# Reshaping a nanobody against TonB

The target is the energy transducer TonB from Flavobacteriaceae, possibly just one domain of it.

Target sequence: MKYKVFLLVCIISFACFSQNPVREAIKNSNLQEIAFQLGLEPSSEQTIETSFTVDTDGTLINLKASSPYPELEMEGLNILKSVGKLQPREVGGELVTQDINLPIVFTVESKQSRLYRLRKVARRKQIEN

Starting nanobody, numbered sequentially along the chain: QVQLVESGGGSVQPGGSLRLSCVVSGYIDDIAFIGWFRQVPGKGLEWVSGITRTSGKIYYADSVKGRFTISQDNAKNTVYLQMNSLKPEDTAMYYCAADKIFLLGSTDIDYWGKGTQVTVSS

Structure prediction before any mutation:
Amino acid sequence: MKYKVFLLVCIISFACFSQNPVREAIKNSNLQEIAFQLGLEPSSEQTIETSFTVDTDGTLINLKASSPYPELEMEGLNILKSVGKLQPREVGGELVTQDINLPIVFTVESKQSRLYRLRKVARRKQIEN
Amino acid sequence: QVQLVESGGGSVQPGGSLRLSCVVSGYIDDIAFIGWFRQVPGKGLEWVSGITRTSGKIYYADSVKGRFTISQDNAKNTVYLQMNSLKPEDTAMYYCAADKIFLLGSTDIDYWGKGTQVTVSS
């Protein structure tokens, strides 16, 4: 593999990996702590069925979330509320509304992963003090 | 720590078939999603297909529906992409990727393989 091809792949990958606002909202959410408090099995799969509309100004409206666990359902709504504006869909030069059905699938963190995450939070608090 | 190793790429004539494999190893207990992405020269990275690890729900990009089939063999920790009716537009570097979260179509993914080249030309 030539030197230029490796560098091009890295540059393209970095430039192509735009931050997903919904994914960032999920990462900053309380999903894992809620799953722990509910006693959900580590490494199990959980799904929150969400839907929303992206309005022509990018605002998320008509927010809905569904889960067998009301606490996860409410956190699904909180996640959507925290996303901010998204880029509205454009058709023929006009901004249009778009209805989105978005399943959020996540794995309940393992005990080892939870300990690692909590240690990172504690270290961050020490730095801020 | 998760490692992804792709294989099965190569050169094929239009209308031909290839089968890609992705072997997933390391600490996979937290992984919810495994999928295929491709980088077409001169274009951005695009999602191709994905599968949820536990429930096995399967998703495809519109551009590959009916032509590509994703599957998994959990005993081998391997995900496959069967690519049929290949077109010159399918020429790309194909990456296997995995994440703790599945969001349909997202390219914002934590773990990436090194890729395997697929070339469709006459």

Every structure and every change in binding described here comes from computation rather than measurement.

## p.Asp30Gln, p.Thr54Val, p.Asp99Tyr and p.Lys100Ile

The first baseline is the starting binder. Its Asp30 (CDR1) hydrogen-bonds to target Thr107, Ser110 and Ser113, and its Thr54 (CDR2) lies against target Glu45. In CDR3, Asp99 forms a salt bridge with target Arg23, while Lys100 grazes target Val105 to Thr107. Is predicted binding enhanced by these four replacements?

No, it is greatly diminished, and the baseline stays. No reliable pose emerges. Losing two interacting carboxylates is a plausible cause, though no replacement is tested alone.

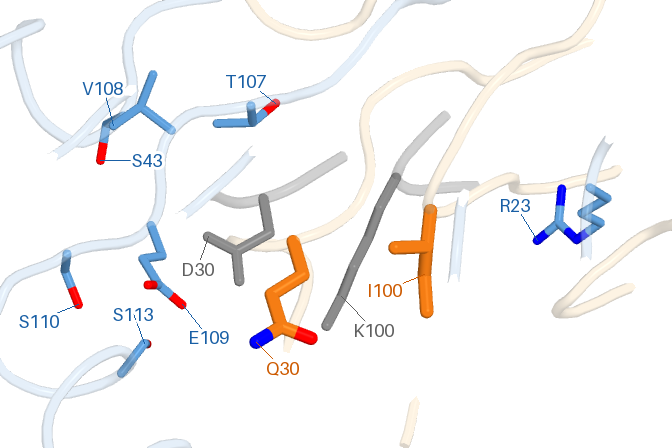
p.Asp30Gln and p.Lys100Ile with target Arg23, Thr107, Ser110 and Ser113, showing old side chains in gray, new ones in orange and target residues in blue. Dashes in these pictures mark polar contacts in a single prediction; only those that persist from model to model count as bonds in the text.

## p.Thr54Lys and p.Ser55Lys

Both CDR2 residues make backbone hydrogen bonds with Glu45, on a target strand, and Ser55 adds another through its side chain. Is the interaction likely to be reinforced by two lysines?

Yes, likely reinforced, and the pair enters the baseline. Both keep the backbone bonds and rest against Glu45, with Lys54 also reaching target Ser43. Binder Thr52 gains a hydrogen bond to Glu45, while CDR1 loses two backbone bonds. Positive charge may suit this acidic spot, although no salt bridge appears.

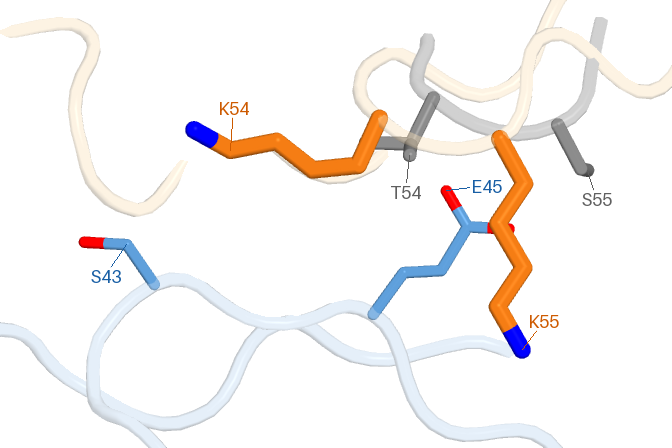
p.Thr54Lys and p.Ser55Lys with target Ser43 and Glu45.

## p.Lys55Ser and p.Ile58Thr

Binder Lys55 leans on target Glu45, whereas Ile58, also in CDR2, has no lasting contact. Do these replacements impair predicted binding?

Yes, it is impaired, and neither is kept. Ser55 recovers its hydrogen bond to Glu45 but gives up the packing, and binder Thr52 loses its own bond there. Packing may be worth more than the hydroxyl, though Thr58, still out of contact, could matter indirectly.

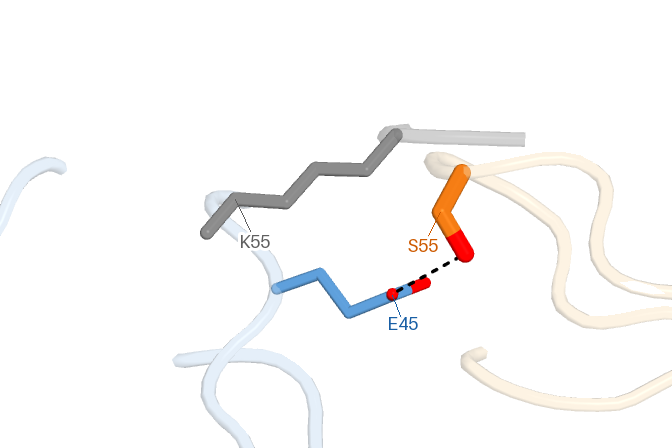
p.Lys55Ser with target Glu45.

## p.Ala32Val

In CDR1, Ala32 touches target Phe106. Is the valine variant predicted to bind less or more avidly than the baseline?

More avidly, so Val32 is carried forward. It reaches target Glu45 and Val105 as well as Phe106. Binder Asp30 regains a backbone bond to target Thr107 as Ile31 loses one, and binder Lys57 bonds to target Thr47. The two extra methyl groups probably fill space against the target's strands.

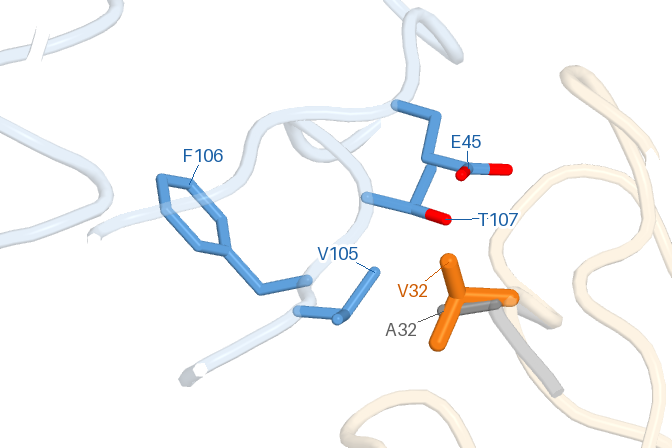
p.Ala32Val with target Glu45, Val105, Phe106 and Thr107.

## p.Tyr27Phe and p.Thr52Phe

Binder Tyr27 (CDR1) hydrogen-bonds to target Ser110 and Ser113, and Thr52 (CDR2) to target Glu45. Rank this variant against the baseline: which is expected to bind more strongly?

The baseline, by a wide margin, so it stands. The variant has no dependable pose. Both replacements remove a hydroxyl, and a ring at position 52 may also crowd Glu45.

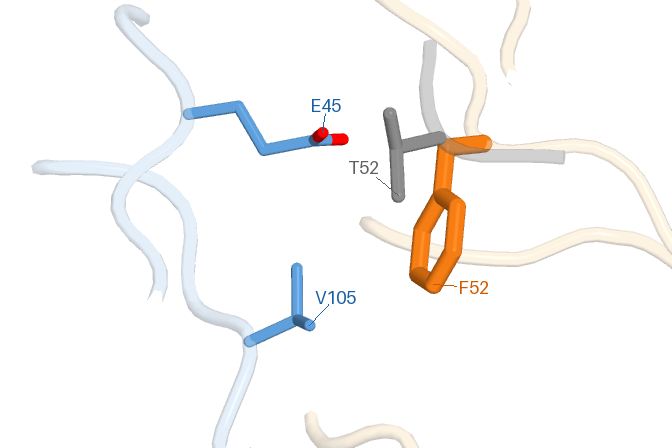
p.Thr52Phe with target Glu45 and Val105.

## p.Lys55Met and p.Asp110Ser

Binder Lys55 hydrogen-bonds to target Glu45 and lies against it, while Asp110 (CDR3) pairs with target Arg23. What is the impact of this step on predicted binding strength?

It decreases sharply, and the baseline is unchanged. The complex cannot be modelled with confidence. Each replacement removes a charge beside an opposite one, which may explain the loss, but their shares are unknown.

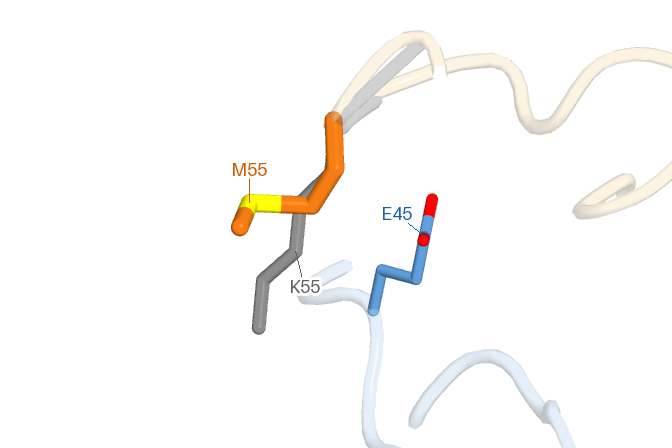
p.Lys55Met with target Glu45, the variant overlaid on the baseline's pose.

## p.Arg53Thr, p.Lys55Asn, p.Ser106Asp and p.Ile109Leu

In CDR2, Arg53 brushes target Glu45 and Lys55 bonds to it. In CDR3, Ser106 hydrogen-bonds to Asn20 in a target loop, and Ile109 has no stable contact. Is predicted binding enhanced in this variant?

Yes, enhanced, and all four join the baseline. Asp106 keeps the Asn20 bond and adds a salt bridge to target Arg23. Asn55 retains the backbone bond and packing at Glu45, so lysine seems dispensable there. Thr53 and Leu109 make only glancing contact. Binder Lys100 and Ile101 gain backbone bonds to target Thr107 and Arg23, respectively. The added charge pairing is an attractive explanation, but it is not isolated.

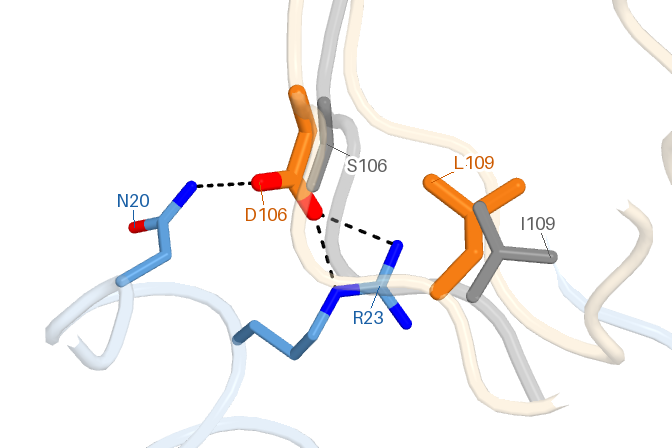
p.Ser106Asp and p.Ile109Leu with target Asn20 and Arg23.

## p.Phe33Val and p.Ile101Leu

Binder Phe33 (CDR1) makes no regular contact. Ile101 (CDR3) sits against Arg23 and Ile26 on a target helix, with a backbone bond to Arg23. Is the interaction likely to be reinforced by this pair?

Yes, likely reinforced, and both are adopted. Leu101 has the same partners, and Val33 remains out of contact. Binder Lys57 bonds to target Thr47, while binder Asp110 loses a salt bridge to target Lys27. These contacts do not readily explain the gain, though leucine's shape may fit the helix better.

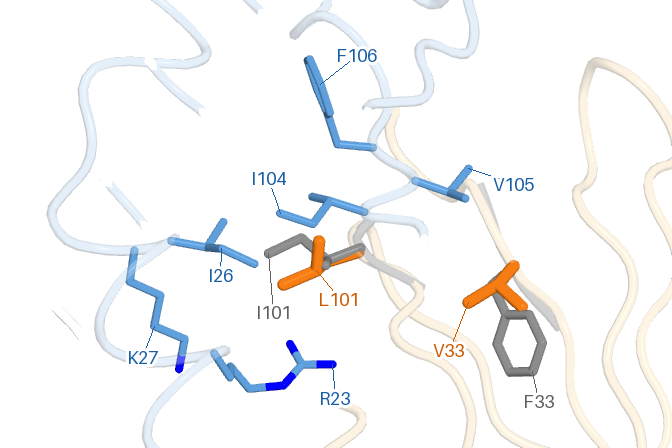
p.Ile101Leu and p.Phe33Val with target Arg23, Ile26 and Val105.

## p.Lys54Ile and p.Leu101Ile

Binder Lys54 rests on target Glu45, and Leu101 on target Arg23 and Ile26. Do two isoleucines impair predicted binding?

Yes, severely, and both are dropped. Ile54 keeps the backbone bond and packs against target Ser44 and Glu45, while Ile101 stops packing against Arg23. Because earlier baselines tolerate Ile101, losing the positive charge beside Glu45 may account for part of the fall.

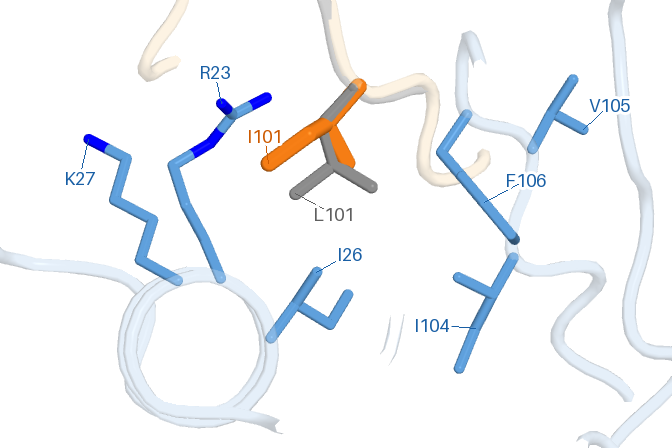
p.Leu101Ile with target Arg23 and Ile26.

## p.Asp29Glu, p.Val32Pro, p.Lys57Arg and p.Asp106Phe

Binder Asp29 (CDR1) skims target Ser43, Thr107 and Ser110, and Val32 nestles against target Glu45 and Val105 to Thr107. Binder Lys57 (CDR2) bonds to target Thr47, and Asp106 to target Asn20 and Arg23. Is this variant predicted to bind less or more avidly than the baseline?

Far less avidly, so the baseline holds. The pose shifts, leaving Glu29 and Pro32 with only faint contact, and CDR1 loses hydrogen bonds to target Thr107 and Ser110. Arg57 gains a salt bridge to target Glu49, and the binder's new Phe106 lies on target Asn20 and Val22. These gains apparently cannot offset a loosened CDR1 and a lost bridge to Arg23.

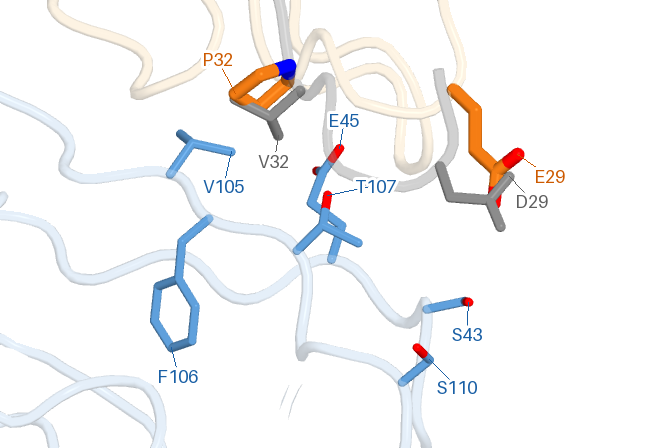
p.Val32Pro and p.Asp29Glu with target Ser43, Glu45, Val105, Thr107 and Ser110.

## p.Val32Asp and p.Lys54Arg

Binder Val32 and Lys54 both touch target Glu45, and Val32 also covers target Val105 to Thr107. Which is predicted to bind more strongly, the variant or the baseline?

The baseline, by far, and it is retained. No convincing pose is found. Arginine preserves the charge at position 54, so suspicion falls mainly on Asp32, which would put a carboxylate beside Glu45 and nonpolar side chains.

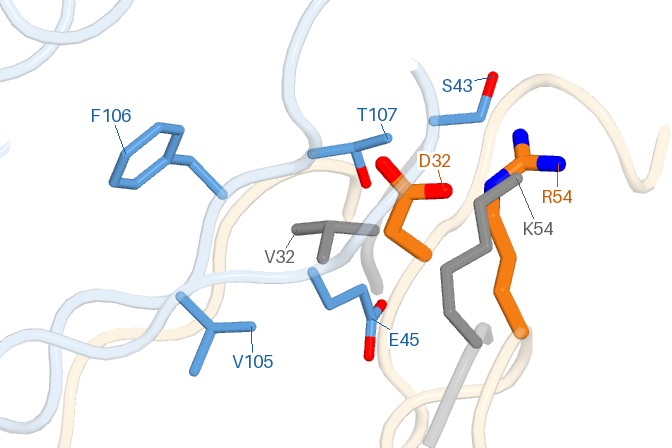
p.Val32Asp and p.Lys54Arg with target Glu45, Val105, Phe106 and Thr107.

## p.Leu101Val

Binder Leu101 spans target Arg23 and Ile26. Identify the impact of valine on predicted binding strength.

Strength decreases, so leucine stays. Val101 keeps the backbone bond to Arg23 but packs only against Ile26, and binder Lys54 loses its backbone bond to target Glu45. The shorter side chain probably cannot cover both helix residues.

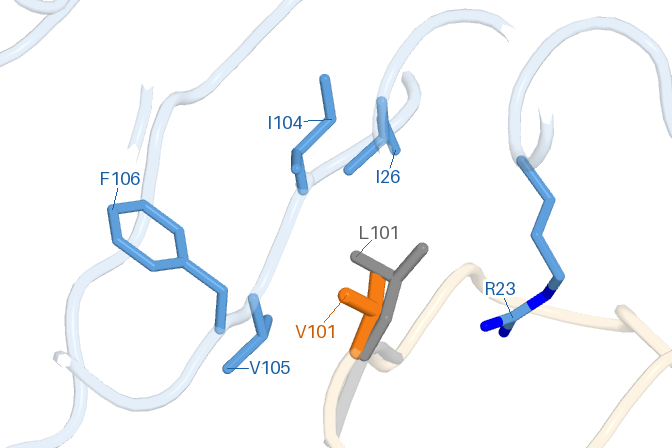
p.Leu101Val with target Arg23 and Ile26.

## p.Phe102Pro and p.Asp110Val

In CDR3, Phe102 lies on target Val105, and their backbones hydrogen-bond. Binder Asp110 now has no persistent contact. Is predicted binding enhanced by this step?

No, it is greatly diminished, and the step is discarded. The binder takes a different pose, with Pro102 against target Lys27 and Val110 grazing target Arg23. Proline lacks both the aromatic ring and a backbone NH, so it probably disrupts pairing with the target strand.

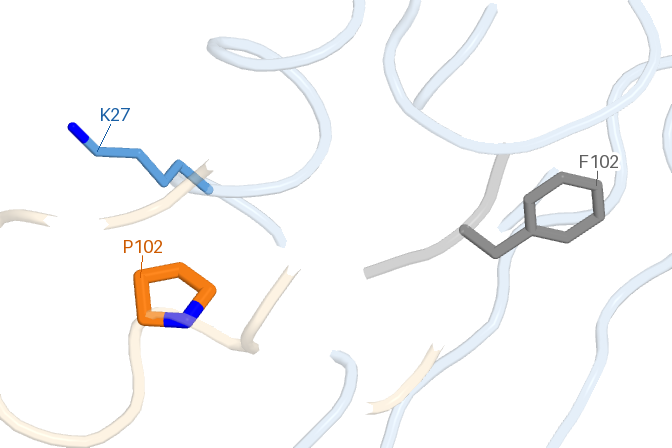
p.Phe102Pro with target Lys27, the old binder overlaid on the new pose.

## p.Tyr27Phe, p.Gly56Phe, p.Leu101Lys and p.Asp106Ile

Binder Tyr27 bonds to target Ser110 and touches target Gln112, while Gly56 (CDR2) has no steady partner. Binder Leu101 and Asp106 both engage target Arg23. Is the interaction likely to be reinforced by these replacements?

No, likely badly undermined, and none is kept. In a shifted pose, neither phenylalanine holds a contact, Lys101 leaves the helix and Ile106 merely brushes it. Binder Asp30 loses its bonds to target Thr107 and Ser110. Adding a positive charge near Arg23 while removing a negative one plausibly contributes.

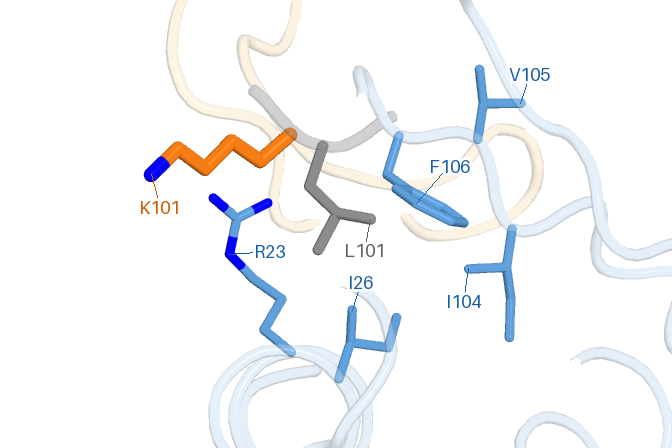
p.Leu101Lys with target Arg23, Ile26 and Val105.

## p.Lys54Ala and p.Asp106Thr

Binder Lys54 lies along target Glu45, and Asp106 links target Asn20 and Arg23. Does this pair impair predicted binding?

Yes, heavily, so the baseline remains. The variant yields no trustworthy pose. Charge complementarity may weaken at both sites together, although earlier designs dock with neutral residues at these positions, so charge is an incomplete explanation.

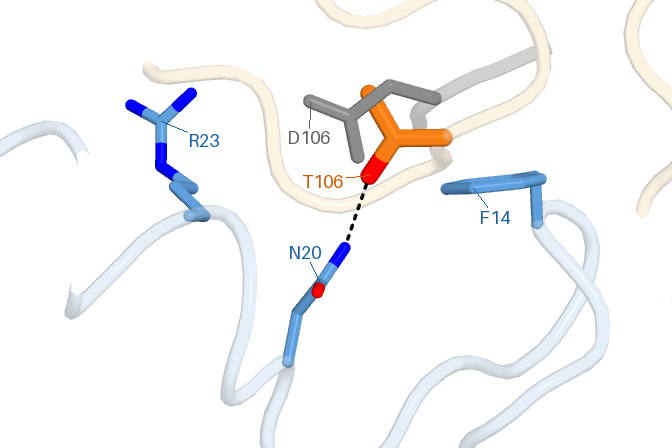
p.Asp106Thr with target Asn20 and Arg23.

## p.Leu103Ile

In CDR3, Leu103 fits between the target's helix (Val22, Arg23, Ile26) and strand (Leu102, Ile104). Is the isoleucine variant expected to bind less or more avidly than the baseline?

Less avidly, and it is set aside. Ile103 loses contact with Ile104 but keeps the rest. The two residues are isomers, so branching closer to the backbone probably fills this largely hydrophobic site less well.

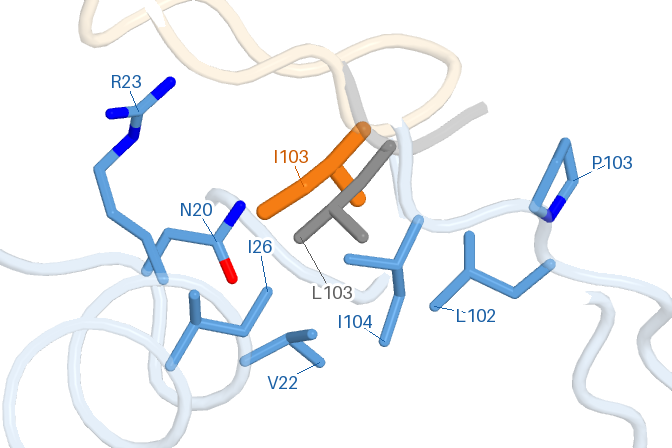
p.Leu103Ile with target Val22, Arg23, Ile26, Leu102 and Ile104.

## p.Ile31Asn, p.Val32Asp, p.Lys54His and p.Tyr111Trp

Binder Ile31 (CDR1) lightly touches target Thr107, Val32 and Lys54 both meet target Glu45, and Tyr111 (CDR3) has no consistent contact. Rank the variant against the baseline: which is predicted to bind more strongly?

The baseline leads by a long way and is kept. The variant's placement is unresolved. Asp32 again accompanies a large loss, consistent with repulsion from Glu45, but again position 54 changes with it.

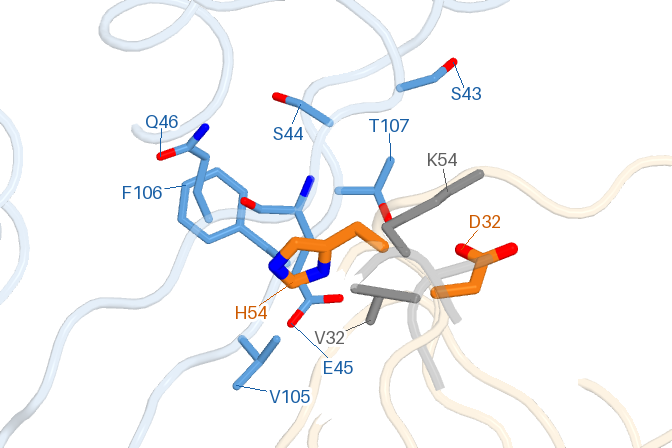
p.Val32Asp and p.Lys54His with target Glu45, Val105 and Phe106, the variant overlaid on the baseline's pose.

## p.Val32Lys and p.Asp99Ala

Binder Val32 sits against target Glu45 and Val105 to Thr107, and Asp99 forms a salt bridge with target Arg23. What is the impact of these replacements on predicted binding strength?

It falls steeply, and the baseline stands. No credible pose results. Lysine may be too long and polar for valine's niche, and alanine cannot form the bridge, so either could be responsible.

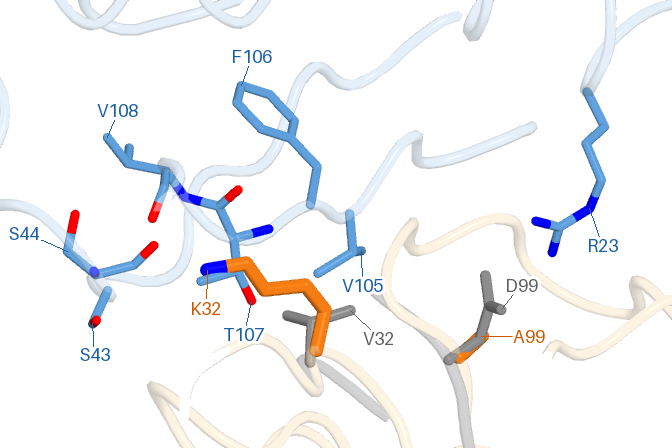
p.Val32Lys and p.Asp99Ala with target Arg23, Val105 and Phe106, the variant overlaid on the baseline's pose.

## The resulting design

The best design carries p.Ala32Val, p.Phe33Val, p.Arg53Thr, p.Thr54Lys, p.Ser55Asn, p.Ile101Leu, p.Ser106Asp and p.Ile109Leu. It is predicted to bind far better than the starting nanobody, with a confidently modelled interface.

Final sequence: QVQLVESGGGSVQPGGSLRLSCVVSGYIDDIVVIGWFRQVPGKGLEWVSGITTKNGKIYYADSVKGRFTISQDNAKNTVYLQMNSLKPEDTAMYYCAADKLFLLGDTDLDYWGKGTQVTVSS

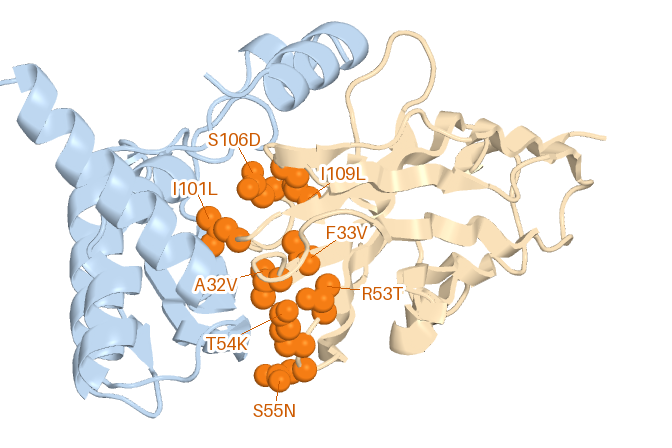
The whole final complex, with the target pale blue, the binder pale orange and side chains that differ from the start as orange spheres.

## What this target wants from a binder

The predictions favor a hydrophobic CDR3 center with acidic residues nearby. Binder Leu101 and Leu103 cover the target helix around Arg23 and Ile26, and Phe102 pairs with the strand at target Val105. Binder Asp99 and Asp106 form salt bridges with target Arg23.

At the target's strands, they favor a compact nonpolar valine at binder position 32. Around target Glu45, they favor Thr52, Lys54 and Asn55 in CDR2, which combine hydrogen bonds with packing. Binder Tyr27 and Asp30 supply polar partners for target Ser110 and its neighbors.

Single replacements give the firmest guidance: valine is favored over alanine at binder position 32, and leucine over valine at 101 and over isoleucine at 103. Combined steps argue more tentatively against charge or proline at 32, proline at 102, lysine at 101, and giving up Lys54, the hydroxyls at 27 and 52, or the aspartates facing target Arg23.